The target was a bacterial protein annotated as "RNA signal recognition particle 4.5S RNA": MPKYVDGFVLPVPKKNLAAYFKMAKAASKVWRDHGALEYRECVGEDMKVKFGTPFPKQMNCKPSETVVFSWIVYKSRAHRDQVNAKVMKDPRIAEMCDEKNMPFDAKRMLYGGFSVAVEI

The starting binder was an antibody Fv: VH: EVQLVQSGAEVKKPGESLKISCKGSGYWLMSIAVGWVRQMPGKGLEWMGIIFLVDSDTRYSPSFQGQVTISADKSITTAYLQWSSLKASDTAMYYCARADFFSSANSLDLWGQGTLVTVSS VL: DIVMTQTPLSSPVTLGQPASISCRSSQSLEDSFGNNLLSWLQQRPGQPPRLLIYEAYRRDSGVPDRFSGSGAGTDFTLKISRVEAEDVGVYYCMQTLEEPFTFGGGTKVEIK

Predicted structure:
């Protein structure tokens, strides 16, 4: 069965990056505790590219914002569904995901599930 | 642990207003949709509509458009179903149900206990 | 609107024997990614509905493996391999491909 990936791309205000990565580190532990194989949170760095559309342009980022690219890897689609069901019931997630204190605008986040078609 | 808790049974007269609630315990920002389902006495299930909590986008079944109002208060993790003027034909059990962030869209994986609404003269 | 037709209306079953419920849709429930957006719900007497199966064949968390879903396009089946007393209730299929979302009329499973 192919591995499975949840992918995320979101703008984050630069002033909120420290708060974002504090939240992301806590979230990563919750996903890993429930069996996710990998969890990555990456901040945009080389974004002035000539081939294709740059992430900041596609995301309509303001100069005060950066792009975060994140993913979570699972053993299969079924494993991903099981892990996410447990994570969404974990009190640690409820505690950190208060809308008043979110360091990013969830409405601007792109996300989806991907079946791994090629890996080595 | 995670539950949807609905407000209690209601006995009303035709023409009265009513607002019933659906509160999530353990509920959080990434739950993305709450739907409402009607079950008339002895009958099957009918989808009434759904609200997306991220942006309050609200969608109704054509059969219920203009008949009810669906709304939410994210600060207390509560969704509402409201009538401005009840009819006897509104007598039914009303369920709320949600989809979390990672479930298939609108699969409705968690259900409230139901609110019985009785409308009679 | 997509019409959902369930058969049979009632399924009396001997304890420990299999049950099979059919759901037919008026149009294909397959989305552009090949997923069939068909769910099966169980409603025990006096209880709210409970999700059993999503995307035609995927069991929801905590659902026993005696429940299985199959089918694609317009024809779907829920099977209970060995019916237990707690399986008594009404079963509904539901489509979430297009709004308004619609349910089948229900199939009552009961022990004879």
């Amino acid at each position: 069965m192919p591995k499975y990936v949840d992918g995320f791309v979101l703008p984050v205000p630069k002033k909120n990056l420290a708060a974002y990565f504090k939240m992301a580190k806590a979230a990563s532990k919750v996903w890993r505790d429930h069996g996710a194989l990998e969890y990555r949170e990456c901040v945009g760095e080389d974004m002035k590219v000539k081939f294709g559309t740059p992430f900041p342009k596609q995301m309509n980022c303001k100069p005060s914002e950066t792009v975060v690219f994140s993913w979570i890897v699972y053993k299969s689609r079924a494993h991903r569904d099981q892990v996410n069901a447990k994570v969404m019931k974990d009190p640690r997630i409820a505690e950190m995901c208060d809308e008043k204190n979110m360091p990013f605008d969830a409405k601007r986040m792109l996300y989806g599930g991907f079946s791994v078609a090629v890996e080595i | 642990e995670v539950q949807l808790v609905q407000s209690g049974a209601e006995v009303k007269k035709p023409g009265e207003s009513l607002k019933i609630s659906c509160k999530g315990s353990g509920y959080w920002l990434m739950s993305i949709a709450v739907g409402w389902v009607r079950q008339m006495p002895g009958k099957g299930l009918e989808w009434m509509g759904i609200i997306f909590l991220v942006d309050s986008d609200t969608r109704y079944s054509p059969s219920f458009q203009g008949q009810v109002t669906i709304s939410a208060d994210k600060s207390i993790t509560t969704a509402y179903l409201q009538w401005s003027s009840l009819k006897a034909s509104d007598t039914a059990m009303y369920y709320c149900a949600r989809a979390d962030f990672f479930s298939s869209a609108n699969s409705l994986d968690l259900w409230g206990q139901g609110t019985l609404v009785t409308v009679s003269s | 609107d997509i019409v959902m037709t369930q058969t049979p209306l009632s399924s009396p079953v001997t304890l420990g024997q299999p049950a099979s419920i059919s759901c037919r849709s008026s149009q294909s429930l397959e989305d552009s990614f090949g997923n069939n957006l068909l769910s099966w719900l169980q409603q025990r007497p006096g209880q709210p509905p409970r999700l059993l199966i999503y995307e035609a064949y995927r069991r929801d968390s905590g659902v026993p493996d005696r429940f299985s879903g199959s089918g694609a396009g317009t024809d779907f089946t829920l099977k209970i391999s060995r019916v237990e007393a707690e399986d008594v209730g009404v079963y509904y299929c539901m489509q979430t491909l297009e709004e308004p979302f619609t349910f089948g009329g229900g199939t009552k499973v009961e022990i004879k």

The site spanned helical residues (R77, R80, D81, N84, A85, M88, A94, C97, E99, A106, K107), strand residues F8 and Y111, and loop residues M102 and M109. Target residues carry no prefix, while H: and L: mark the binder's heavy and light chains, each numbered sequentially. Every structure and binding outcome here was computed, and none was measured. Each mutant was made from the best design so far, the incumbent.

## Mutant 1: H:L29V, H:V54D

H:L29 in CDR-H1 rested against E99, and H:V54 in CDR-H2 against K107. Changing them to valine and aspartate scored far below the starting design. No reliable pose emerged, so the cause was unclear, but offering K107 an opposite charge was not enough to carry the pair.

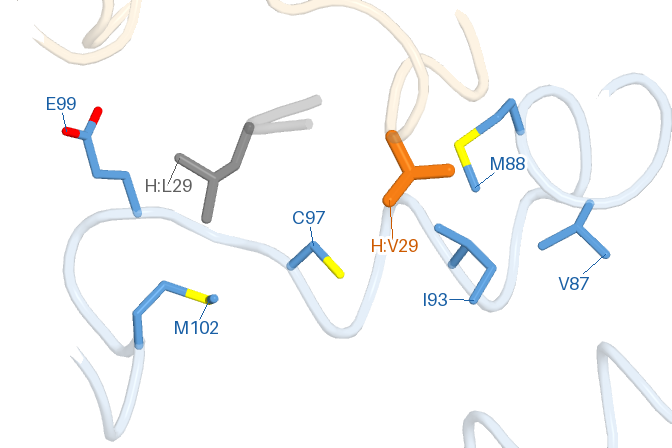
H:L29V is overlaid on the earlier pose near C97, E99 and M102, with the old side chain gray, the new one orange and target residues blue. Dashes in these pictures mark polar contacts in a single prediction; a bond that most other predictions lack is treated as absent in the text.

## Mutant 2: H:M30F, H:F101M

H:M30 in CDR-H1 only grazed M109, while H:F101 in CDR-H3 lay against F8, M109 and Y111. Swapping their side chains came out ahead in the prediction and made a new incumbent.

H:F30 packed against C97 and M102, and H:M101 kept only Y111. A rigid ring on that sulfur-rich, nonpolar patch may have outweighed the lost contacts, though neither mutation was tested alone.

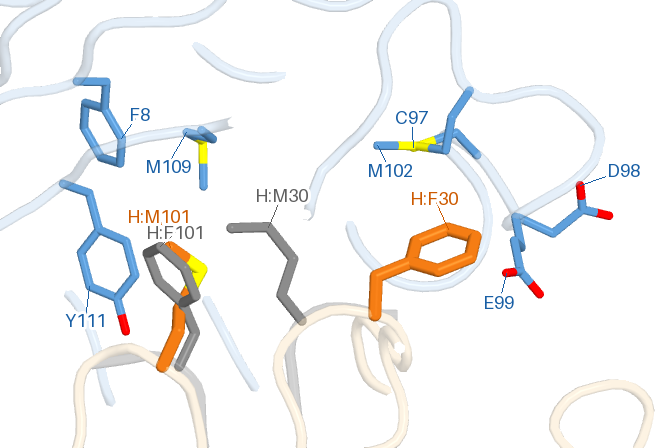
H:M30F and H:F101M are shown with F8, C97, M102, M109 and Y111.

## Mutant 3: H:V54L, H:D100N, H:A105P, L:R58Y

H:V54 touched K107. In CDR-H3, H:D100 touched M88 and H:A105 had no steady partner. L:R58 in CDR-L2 lay against R77 despite their shared positive charge. This mutant scored far below the incumbent.

H:L54 reached A106 as well as K107, H:N100 stayed on M88, H:P105 made no lasting contact, and L:Y58 only brushed R77. Proline may have constrained the loop, or the reduced packing on R77 may have mattered.

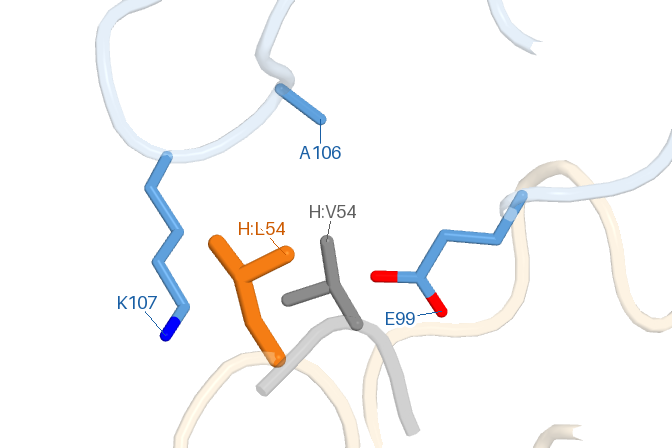
H:V54L is shown beside E99, A106 and K107.

## Mutant 4: H:F102P, H:S104D

In CDR-H3, H:F102 nestled among D6, F8, W31, N84 and M88, while H:S104 skimmed R77. With proline and aspartate there, the design fell far behind in the prediction and could not be placed with confidence. Losing such a well-surrounded aromatic ring was a plausible cause.

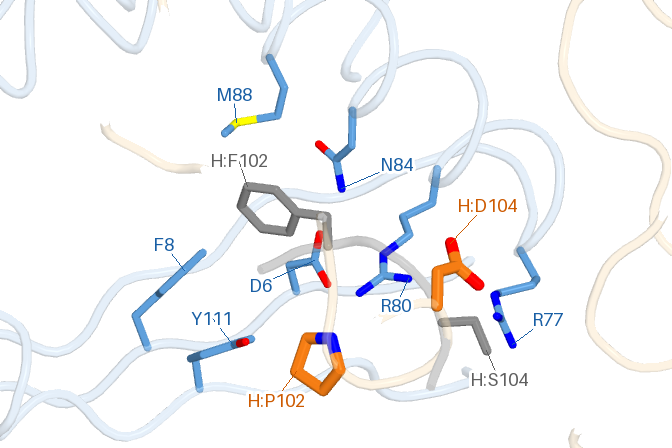
H:F102P and H:S104D are overlaid on the earlier pose near F8, R77, N84 and M88.

## Mutant 5: H:D100L, L:Y54L

H:D100 sat against M88, and the framework residue L:Y54 packed and hydrogen-bonded with D81. Turning both into leucine scored far below the incumbent. There was no trustworthy pose to inspect, but leucine lacks tyrosine's hydroxyl and would probably be a poorer partner for D81.

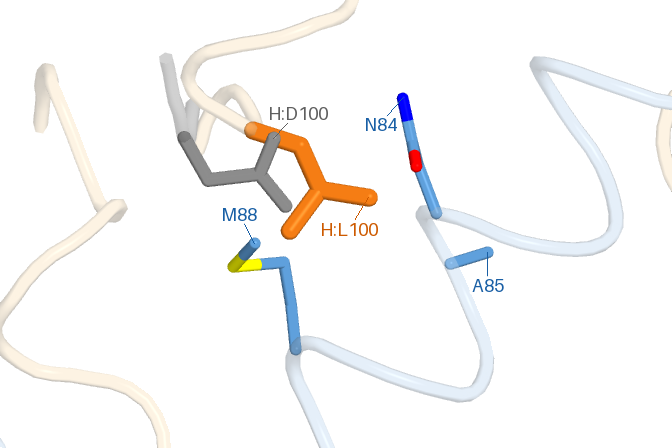
H:D100L is shown with N84, A85 and M88.

## Mutant 6: H:W28H, H:F30M

In CDR-H1, H:W28 covered I93 and C97, and H:F30 covered C97 and M102. Shrinking the first and reverting the second put the design far behind in the prediction.

H:H28 lay against M88 and hydrogen-bonded to its backbone, while H:M30 kept only C97. H:D55 gained a salt bridge to K107, but H:M101 lost Y111, and H:F102 lost F8 and W31. The new polar bonds apparently could not replace the lost nonpolar packing.

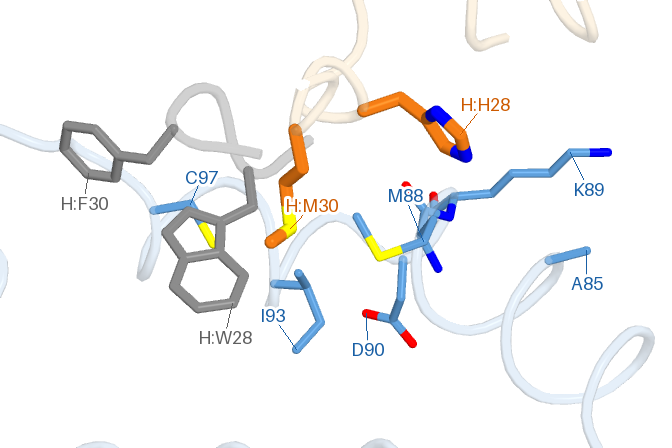
H:W28H and H:F30M are shown near M88, I93 and C97, with the old binder overlaid on the new pose.

## Mutant 7: H:G26M, H:F102D

H:G26 in CDR-H1 lightly touched M88 and A94, and H:F102 occupied the patch around F8, W31 and M88. The mutant scored far below the incumbent and yielded no dependable pose. Aspartate would be costly to bury in those largely greasy surroundings, although replacing the flexible glycine could also have hurt.

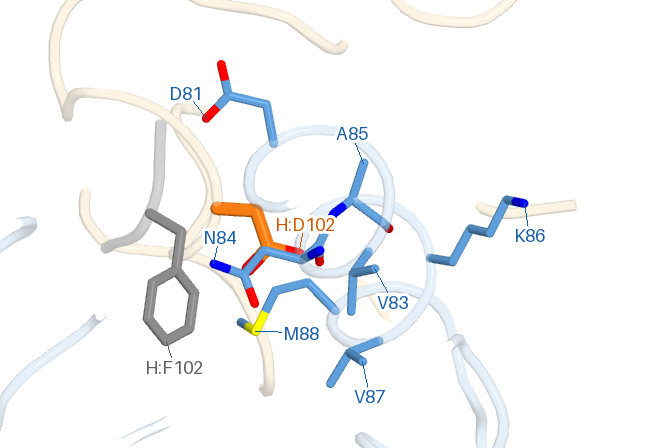
H:F102D is overlaid on the earlier pose near D81, N84, A85 and M88.

## Mutant 8: H:G26V, L:R58Q

Valine replaced H:G26, at the edge of M88 and A94, and glutamine replaced L:R58, against R77. The pair came out far behind in the prediction. Without a reliable pose, the reason stayed uncertain: a branched residue may have strained CDR-H1, or arginine may have offered useful packing despite its charge.

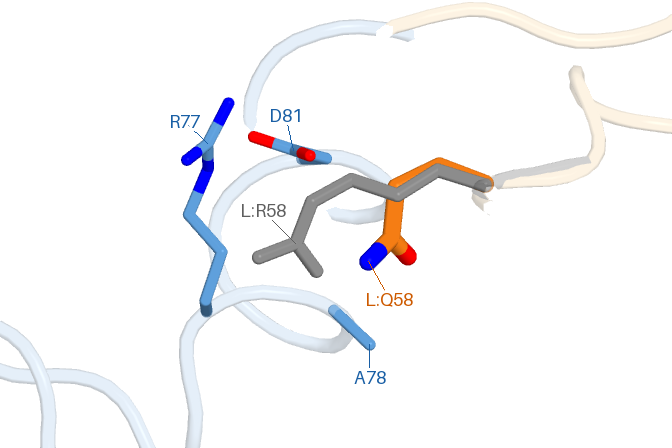
L:R58Q is overlaid on the earlier pose beside R77, A78 and D81.

## Mutant 9: L:Y54D, L:R58S

L:Y54 was hydrogen-bonded to D81, and L:R58 leaned on R77, one helical turn away. Shortening both scored far below the incumbent, and the complex could not be modelled confidently. Aspartate may have repelled D81, while serine was probably too short to pack as arginine had.

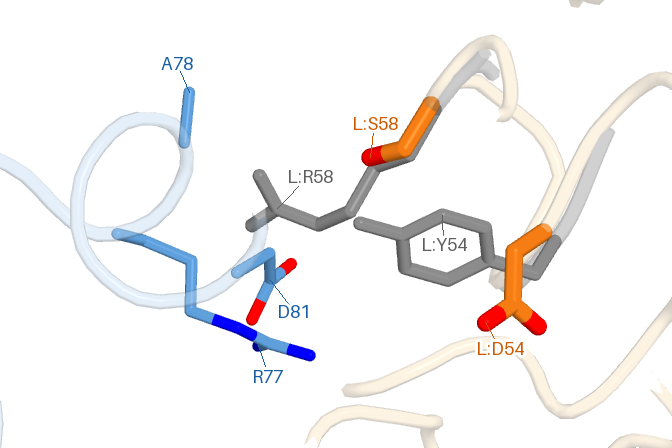
L:Y54D and L:R58S are overlaid on the earlier pose beside R77, A78 and D81.

## Mutant 10: H:S31M, H:V54L, H:D100N, H:S103V

H:S31 in CDR-H1 grazed M88, H:V54 touched K107, H:D100 rested on M88, and H:S103 in CDR-H3 had no steady partner. The combination scored above the incumbent and replaced it.

H:M31 reached Y111, H:L54 spanned A106 and K107, and H:N100 only brushed M88. H:V103 settled against D81, N84 and A85. H:F102 gained a backbone hydrogen bond with N84 but lost F8 and W31, and H:M101 lost Y111.

Added nonpolar packing was the likely benefit, though no single mutation could be credited. H:V54L and H:D100N had also appeared in mutant 3, which pointed suspicion there toward the other two mutations.

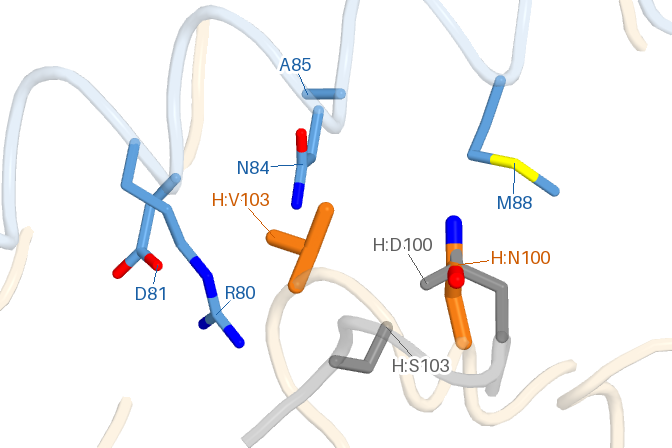
H:S103V and H:D100N are shown with R80, D81, N84, A85 and M88.

## Mutant 11: H:A33L, L:L97D

Neither H:A33 in CDR-H1 nor L:L97 in CDR-L3 consistently touched the target. Their replacement came out behind the new incumbent in the prediction. The new residues found no steady partners either, and H:F102 regained F8, so the contacts did not explain the drop.

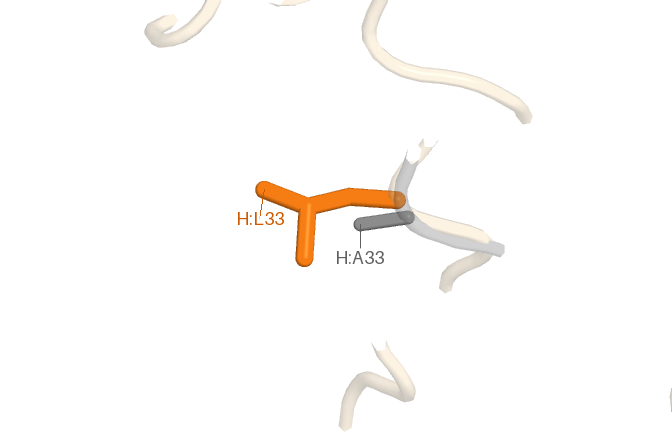
H:A33L is shown with no target residue close enough to draw.

## Mutant 12: H:L29S, L:N35Q

By now H:L29 had no stable target contact, and neither did L:N35 in CDR-L1. This mutant scored about level with the incumbent, which was retained. H:S29 remained unengaged, L:Q35 skimmed R77, and H:F102 picked up F8. Both positions seemed to tolerate these changes, perhaps because they had little contact to lose.

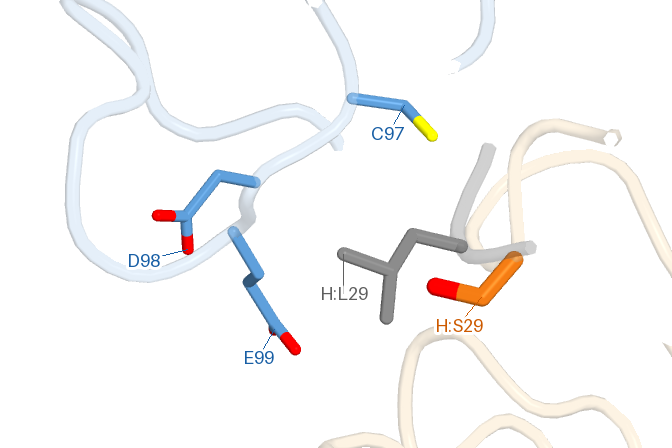
H:L29S is shown near C97, D98 and E99.

## Mutant 13: H:M31T, H:A99S

H:M31 lay against Y111, while H:A99 in CDR-H3 lacked a regular partner. Threonine and serine in their place scored below the incumbent.

H:T31 only grazed M88, and H:S99 made no steady contact. H:F102 traded its backbone hydrogen bond with N84 for one with Y111, and H:V103 lost N84 and A85. Methionine's reach may have helped seat CDR-H3 against the helix, though H:A99S could also have shifted the loop.

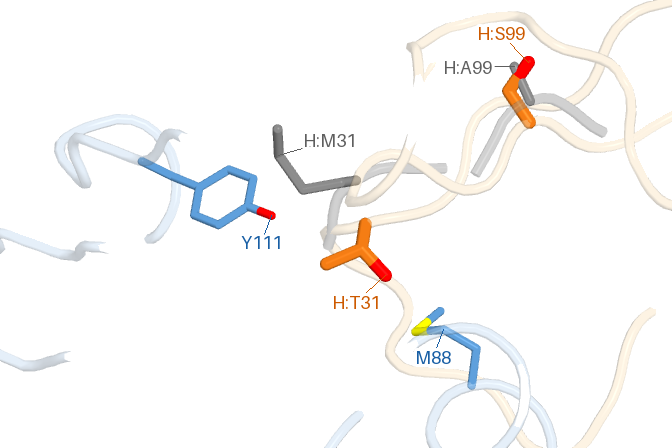
H:M31T and H:A99S are shown with M88 and Y111.

## Mutant 14: H:N100F, H:F102K

H:N100 brushed M88, while H:F102 contacted N84, M88 and Y111 and made its backbone hydrogen bond with N84. The mutant finished behind in the prediction.

H:F100 packed against M88, but H:K102 held no steady contact, and H:V103 lost D81, N84 and A85. Lysine probably suited this nonpolar spot poorly, and a ring two positions earlier did not compensate.

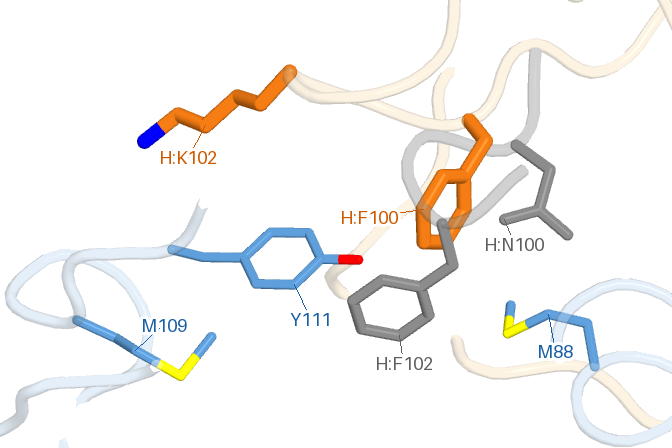
H:N100F and H:F102K are shown near M88, M109 and Y111, with the old binder overlaid on the new pose.

## Mutant 15: H:D109E, L:F101W

H:D109 in CDR-H3 and L:F101 in CDR-L3 had no persistent target contacts. Enlarging both while keeping their character scored above the incumbent, and both mutations were kept.

Neither new residue engaged the target steadily, yet H:N100 now packed against M88 and H:F102 regained F8. An indirect effect on loop position was possible, but F8 had also returned in mutants 11 and 12 without an overall gain.

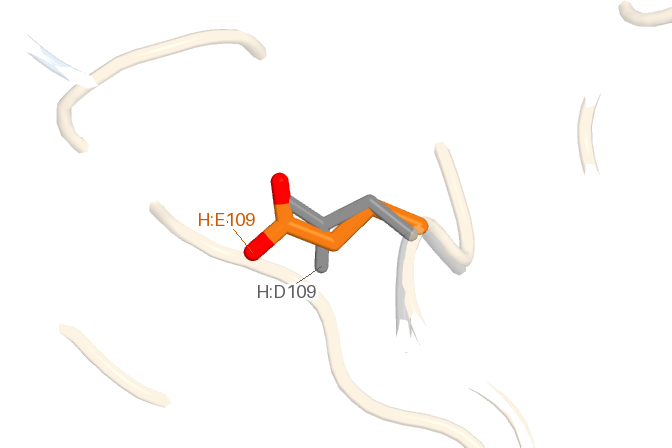
H:D109E is shown with no target residue near enough to draw.

## The resulting design

Mutant 15 was the best overall and scored far above the start, with a confidently predicted interface. It carried H:M30F, H:S31M, H:V54L, H:D100N, H:F101M, H:S103V, H:D109E and L:F101W.

Its sequence was: VH: EVQLVQSGAEVKKPGESLKISCKGSGYWLFMIAVGWVRQMPGKGLEWMGIIFLLDSDTRYSPSFQGQVTISADKSITTAYLQWSSLKASDTAMYYCARANMFVSANSLELWGQGTLVTVSS VL: DIVMTQTPLSSPVTLGQPASISCRSSQSLEDSFGNNLLSWLQQRPGQPPRLLIYEAYRRDSGVPDRFSGSGAGTDFTLKISRVEAEDVGVYYCMQTLEEPWTFGGGTKVEIK

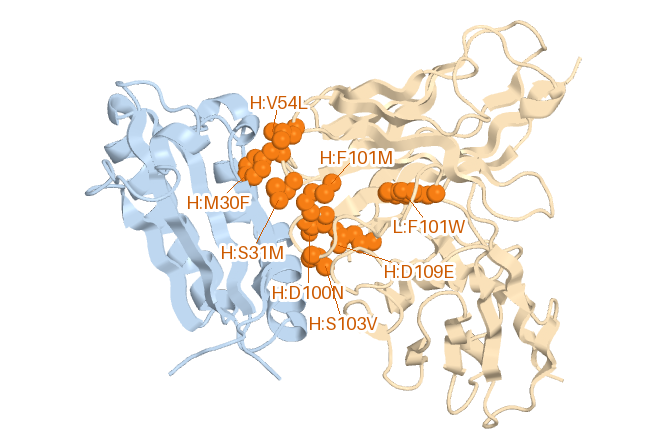
The whole final complex is shown with the target pale blue, the binder pale orange and side chains that differ from the start as orange spheres.

## What this target wanted

The predictions favored a nonpolar center. Aromatic H:F102 sat among F8, N84, M88 and Y111, with compact H:V103 against the helix and backbone hydrogen bonds linking this stretch to R80 and N84. Around it, the preferred design placed a ring at H:30 against M102, A106 and M109, a long nonpolar side chain at H:31 against Y111, and leucine at H:54 against A106 and K107.

Polar contacts present from the start completed the modelled interface: L:Y54 hydrogen-bonded to D81, and salt bridges joined L:E55 to R77 and H:K74 to E99.

The predictions disfavored mutants that put charge or proline at H:102, removed the CDR-H1 rings, enlarged H:G26, or replaced L:Y54 or L:R58, even though that arginine faced a like charge. Since every mutant combined mutations, these preferences were firmer for the combinations than for any one residue.